Scientist: What is the target?

Colleague: It is immunity protein 27 of a polymorphic toxin system from Pseudomonadota, possibly just one domain of it. The site spans a helix, several strands and adjoining loops, one of them rich in glycine.

Scientist: The target sequence is: MNRKPNIKEAVLIGNWIEKDGSVIQDSVCEQIQWLIDSYFKLIDVNGNNWSALYKNPDDGSYWELTYPKSHMHGGGPPTLQRISEDEAYNRYNVGSSQ

The starting antibody Fv is: VH: QVQLVESGPGRVKPSQTLSLTCTVSGDSISKSFYTWNWIRQPAGKELEWIGRINQYETTEYNPSLKSRVTISVDRSKNEFSLTLNSVTAADTAVYFCGRALGFNQIQYWGQGTLVTVSS VL: AIQMTQSPSTLSASVGDRVTITCRASQDIDDELAWYQQKPGKAPKLLIYDADKVLSGVPTRFSGSGSGTEFTLTISSLQPDDFASYYCQQHDDGYTFGRGTKVEIK

This is the structural model for those sequences.
């Protein structure tokens, strides 16, 4: 759950699952949630497609939060994916970091 | 375990602003992946979605109400709120707050609170 | 906005009857449809998600089917606890609810 990506991980793909009469997040969703809520630094949010850019404070890598299985962005389960610095600068306002 | 409770005035005069608060307990409104929704139901009529807000304060509103609606969060109180401007009798309804995972169906609902718009 | 046409509006039935409720979407919503039960003075209760997935704890007499634009809720043998109103809800683009079906004692 509270686990940093290892050096080889470039993508974390979450899923919604059912447990005990509720639709809940799976263990990868829990890992993503911990990363973005407690460890990675929020850089920018794109409200138009509900995506967000984060930065790993240890190695400076950029990670994009998206919902690729959703017809409307934000409806499906999350994916957290490392992206290049060029992709981050092309898609986000990197200078808006907190 | 998560519980949602609507609160606000039971009556609002025409042309004034309706303001409601949903208090969340058993979980944090700041957690990722949840959306926090407002839904209303006039007596004997269909459910109508009003809008939603997520952890980034990104909002989406029903186009039919968008010009009059604001949804906001208060993280320190673990609450989210509805403001509906320029109300008329047509806005009389039971108002529910609800939580969904992303844009999935609403799974947790408050009990609802009746708001009557009258002189 | 996606419109949901739900029928019938009222359905009279007896205990043991098979009940079928239909929702039609104005455009293809894939399987992004839920069914709720609502009793007077209460919030809606989720029964079925993703068109045909019945939540654990919901009686097995409830089933859902369909995809695209046509969806059906079936109660195979109506029980006294099932007299309530039922709503479909799409979540492909915002939320739109059907107008509801009131299932009444015949």

Colleague: Numbering is sequential along each chain. Antibody residues carry VH or VL, and unprefixed residues are the target's. All structures and binding outcomes here come from computation, not measurement.

Scientist: What does VH N54S+L101K do?

Colleague: It underperforms the starting design in silico. In CDR-H2, VH Ser54 keeps the asparagine's contact with Trp50. In CDR-H3, VH Leu101 rests against Trp16, Val23 and Ile24, and lysine loses Val23. A charge may suit this nonpolar patch poorly, though either mutation could be responsible.

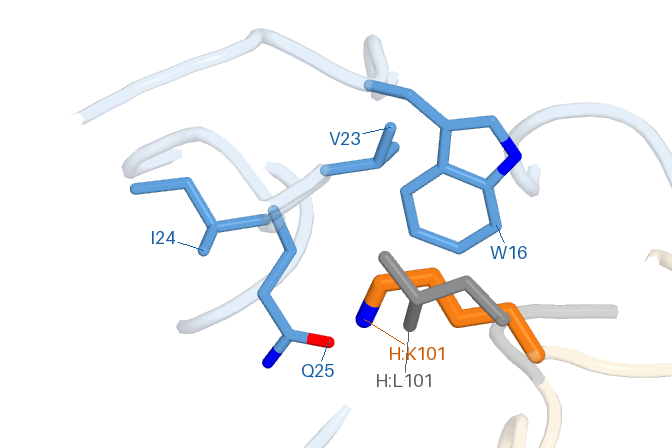
VH L101K near target Trp16, Val23 and Ile24, with the old side chain gray, the new one orange and target residues blue. These views use one predicted model apiece and draw its polar contacts as dashes; the description keeps to bonds found in a majority of the models.

Scientist: And VH N54V+L101W with VL Y49V?

Colleague: That variant is far less likely to bind, by the model, and has no reliable placement. Tryptophan might crowd the leucine's space, while valine might not reach Glu18 and Val23 as framework VL Tyr49 does.

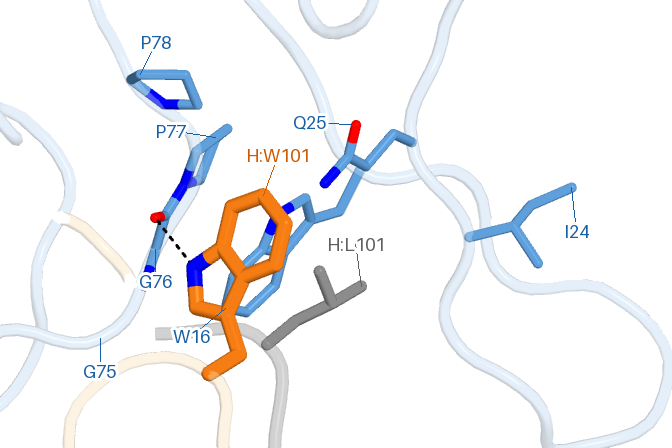
VH L101W near target Trp16, Ile24 and Gln25.

Scientist: How does VH S30N+Q107W fare?

Colleague: It is predicted to be neutral. VH Ser30 only grazes Asp37, and asparagine finds no lasting partner. VH Trp107 lies against Ser22 and Val23 but gives up the glutamine's hydrogen bond to the Val23 backbone. Added packing may offset lost polar contacts.

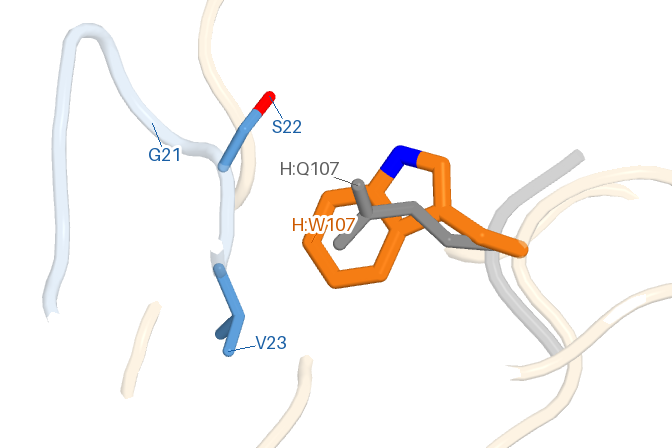
VH Q107W beside target Ser22 and Val23.

Scientist: What about VH L101P alone?

Colleague: The calculation strongly disfavors it. Proline keeps Trp16 and Val23 but loses Ile24, and the VH Ser32 side chain stops bonding to Asp37. Proline is shorter, constrains the backbone and lacks an amide hydrogen, so it may also distort CDR-H3.

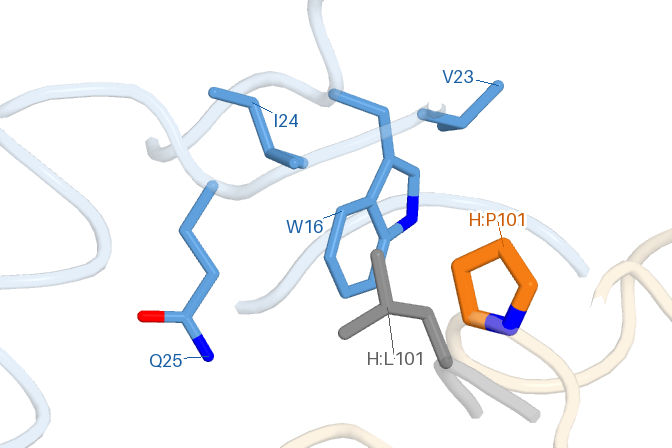
VH L101P near target Trp16, Val23 and Ile24.

Scientist: And VH S30T+L101A?

Colleague: This pair is expected to reduce affinity. VH Thr30 makes no steady contact, and VH Ala101 reaches only Trp16. A methyl group probably cannot cover the patch that leucine spans.

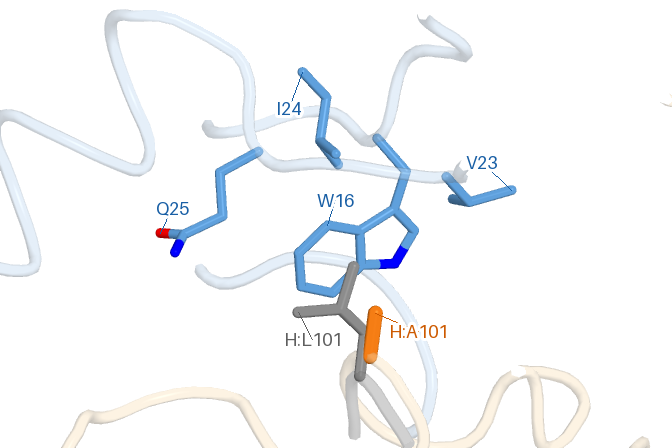
VH L101A near target Trp16, Val23 and Ile24.

Scientist: What happens with VH G102S+F103W+N104P?

Colleague: Predicted binding is about unchanged. VH Ser102 gains a hydrogen bond to the Gly74 backbone. However, VH Phe103 contacts Trp50, Met72, Gly74 and Gly75, whereas tryptophan merely brushes the glycines. VH Pro104 loses the asparagine's faint contacts. Gains and losses may cancel.

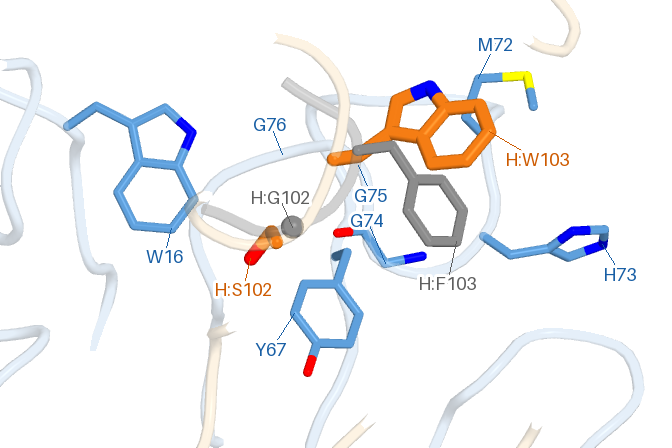
VH F103W+G102S beside target Met72, Gly74 and Gly75.

Scientist: How about VH F33I+Y56K+Y108T?

Colleague: It underperforms badly in silico, and the model cannot settle on a bound arrangement. In the incumbent, VH Phe33 of CDR-H1 nestles among residues including Ile32, Ile36, Leu65, Tyr67 and Pro78. VH Tyr56 covers Leu42, Val45 and Ala52 and bonds to Tyr54, while VH Tyr108 bonds to Ser22. Removing these rings together probably sacrifices too much buried surface.

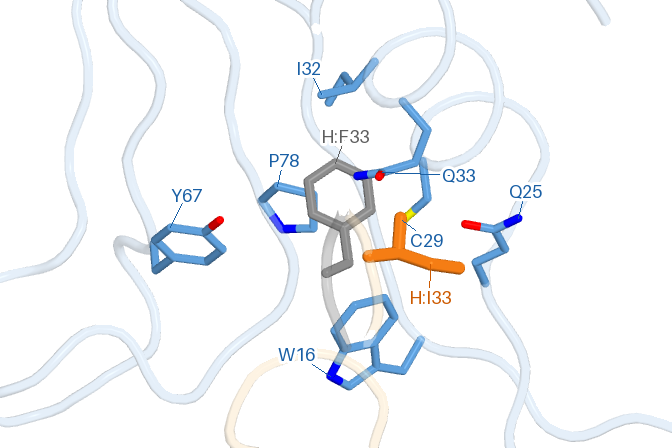
VH F33I among target Trp16, Ile32, Tyr67 and Pro78.

Scientist: And VH N54W+Y56D?

Colleague: The calculation disfavors it. VH Trp54 still meets Trp50, but VH Asp56 holds none of the tyrosine's contacts. A short, charged side chain seems a poor match for that hydrophobic strand surface.

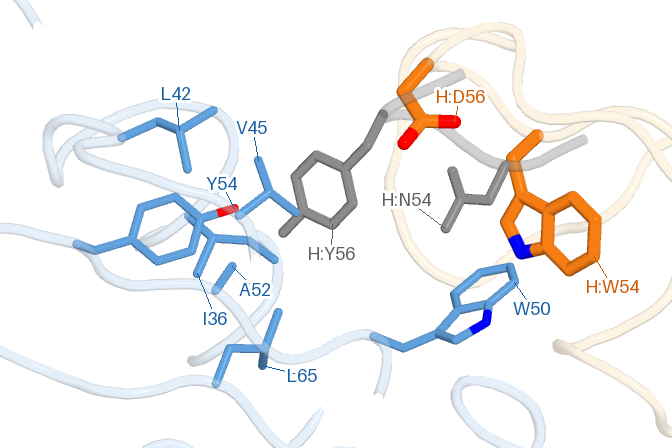
VH Y56D+N54W near target Leu42, Val45, Trp50 and Tyr54.

Scientist: What of VH Y56I+L101M with VL D92L?

Colleague: That is predicted to be strongly deleterious. VH Ile56 retains only Val45, and VH Met101 loses Val23. In CDR-L3, VL Leu92 exchanges the aspartate's contact with His71 for a glancing one with Met72. All the replacements are hydrophobic, which suggests that shape matters too.

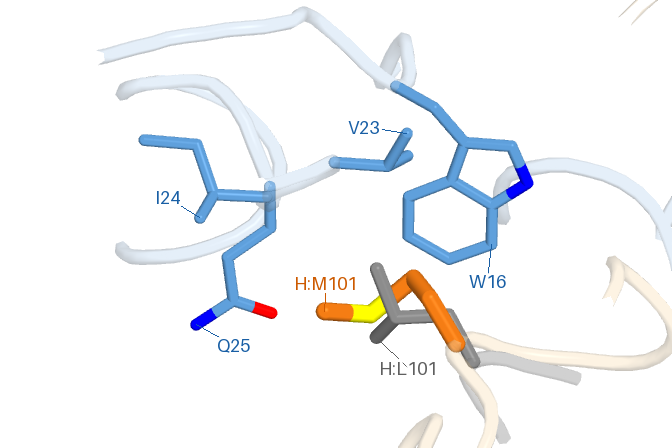
VH L101M near target Trp16, Val23 and Ile24.

Scientist: And VH S32T with VL D93Y?

Colleague: By the model, it is less likely to bind. VH Ser32 bonds to Asp37 through both backbone and side chain. Threonine keeps Gln33 and Ile36 but loses Asp37, perhaps because its extra methyl shifts the fit. VL Tyr93 also drops the aspartate's contact with Met72.

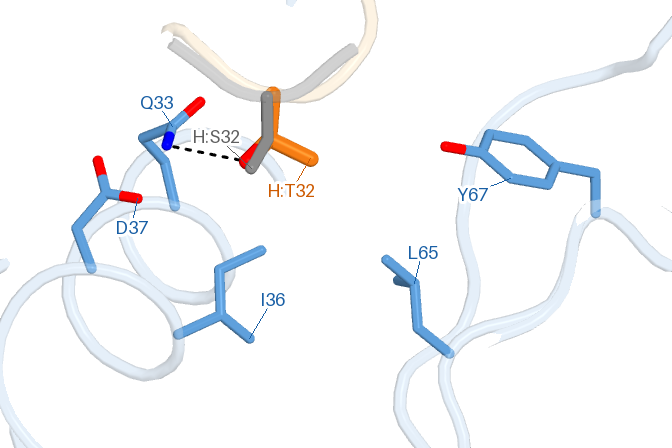
VH S32T beside target Gln33, Ile36 and Asp37.

Scientist: What does VH G102N with VL D93V do?

Colleague: It outperforms the incumbent in silico and replaces it. VH Gly102 hardly reaches the target, whereas asparagine meets Trp16, Tyr67 and Gly75 and bonds to the Gly76 backbone. An amide plausibly suits a glycine-rich loop with accessible peptide groups. VL Val93 keeps Met72, now with a nonpolar side chain. Either mutation could supply the gain.

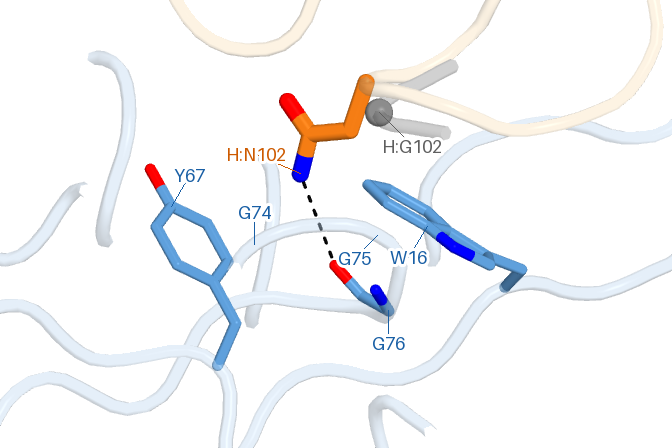
VH G102N near target Trp16, Tyr67, Gly75 and Gly76.

Scientist: How does VH N54D fare on that background?

Colleague: It is expected to enhance affinity, and it is carried forward. Aspartate has nearly the shape of asparagine but adds a negative charge. Both touch Trp50, so the contacts leave the gain unexplained.

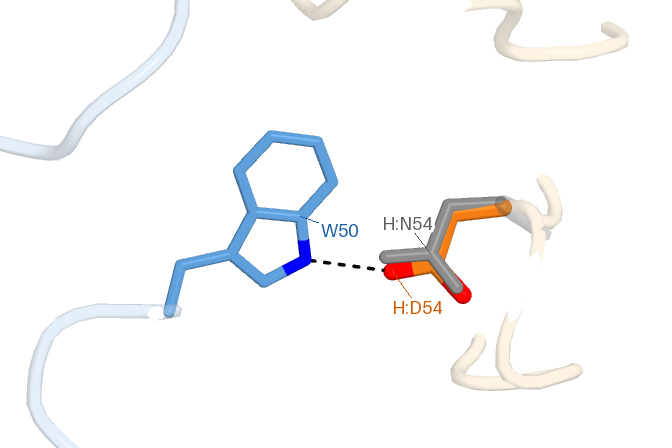
VH N54D beside target Trp50.

Scientist: And VH W36Y+Y56F+T58I?

Colleague: The calculation favors this variant, which becomes the incumbent. VH Phe56 gives up the bond to Tyr54, keeps Leu42 and Val45, and reaches Ala52, which the tyrosine has by now lost. The ring thus seems more important than the hydroxyl. VH Ile58 skims Val45, Gly47 and Trp50, where threonine no longer has a steady contact. VH position 36 has none before or after. Elsewhere, VH Tyr34 gains a bond to Gln25. The credit cannot be divided among the mutations.

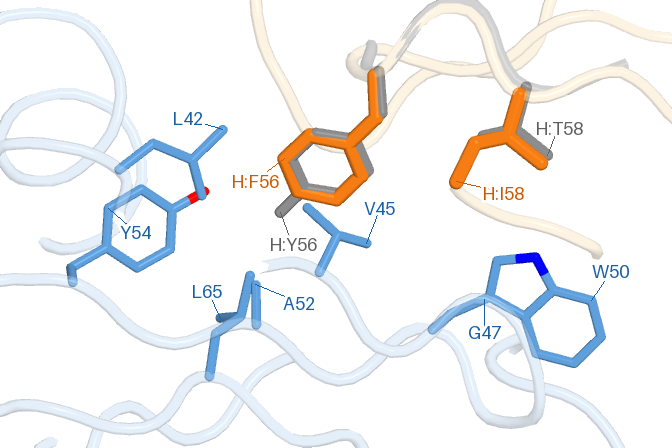
VH Y56F+T58I near target Leu42, Val45, Trp50 and Ala52.

Scientist: What about VH F33Y+N102V+N104L?

Colleague: It is predicted to be deleterious. VH Tyr33 bonds to the helix backbone at Cys29 and Gln33 but loses Ile36, Leu65 and Tyr67. VH Val102 and VH Leu104 still touch the target, yet forfeit the asparagines' bonds to the backbone of Gly74, Gly75 and Gly76. Both losses could contribute.

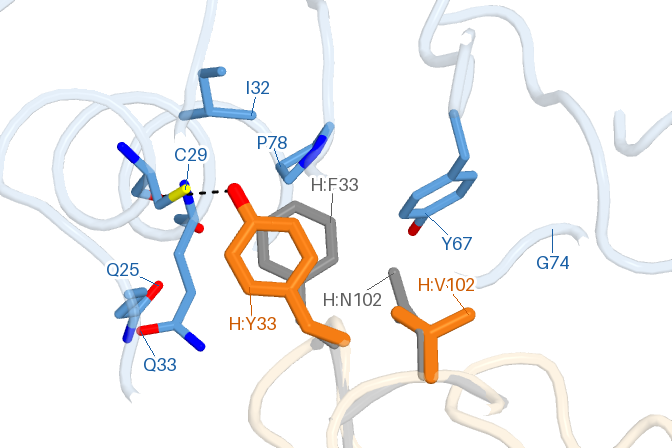
VH F33Y+N102V near target Cys29, Gln33, Tyr67 and Gly74.

Scientist: And VH F33T with VL L55M?

Colleague: The pair is expected to reduce affinity sharply, and no dependable complex emerges. Threonine is probably too small and polar for the pocket around VH Phe33. Methionine may also disturb the fit of VL Leu55, in CDR-L2, against Glu18, Gly21 and Ser22.

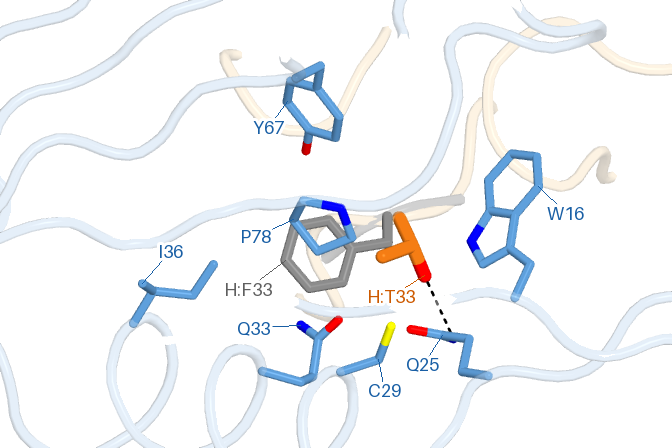
VH F33T among target Trp16, Ile36, Tyr67 and Pro78.

Scientist: Which design is best overall?

Colleague: The one carrying VH W36Y+N54D+Y56F+T58I+G102N and VL D93V. It far outperforms the start in silico, with a confidently modelled interface.

Its sequence is: VH: QVQLVESGPGRVKPSQTLSLTCTVSGDSISKSFYTYNWIRQPAGKELEWIGRIDQFEITEYNPSLKSRVTISVDRSKNEFSLTLNSVTAADTAVYFCGRALNFNQIQYWGQGTLVTVSS VL: AIQMTQSPSTLSASVGDRVTITCRASQDIDDELAWYQQKPGKAPKLLIYDADKVLSGVPTRFSGSGSGTEFTLTISSLQPDDFASYYCQQHDVGYTFGRGTKVEIK

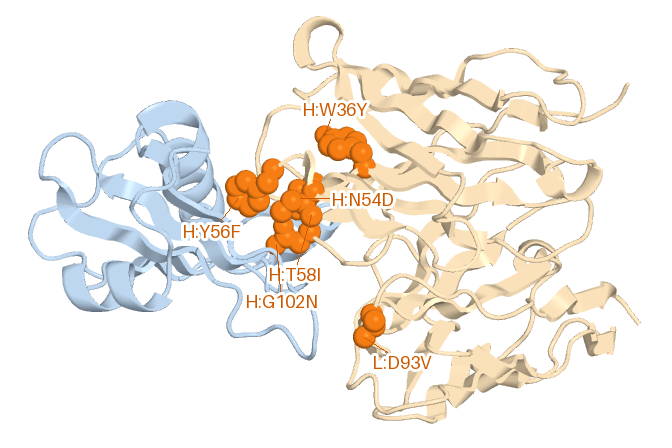
The final complex, with the target pale blue, the binder pale orange and side chains that differ from the start as orange spheres.

Scientist: So what does this target want from a binder?

Colleague: The predictions favor well-fitted hydrophobic anchors: VH Phe33 in the pocket beside the helix, an aromatic ring at VH position 56 over Leu42 and Val45, and VH Leu101 across Trp16, Val23 and Ile24. Around them, the favored design uses small polar side chains, with VH Ser32 bonding to Asp37, and VH Asn102 and VH Asn104 to the glycine-rich backbone. It also has VH Asp54, with VL Asp92 and VL Val93 along the loop at Met72.

The calculation disfavors variants that shrink or charge the anchors, put proline at VH position 101, or lose the bonds to Asp37 or the glycine-rich loop. Most of those mutations come in combinations, so their individual effects remain inferences.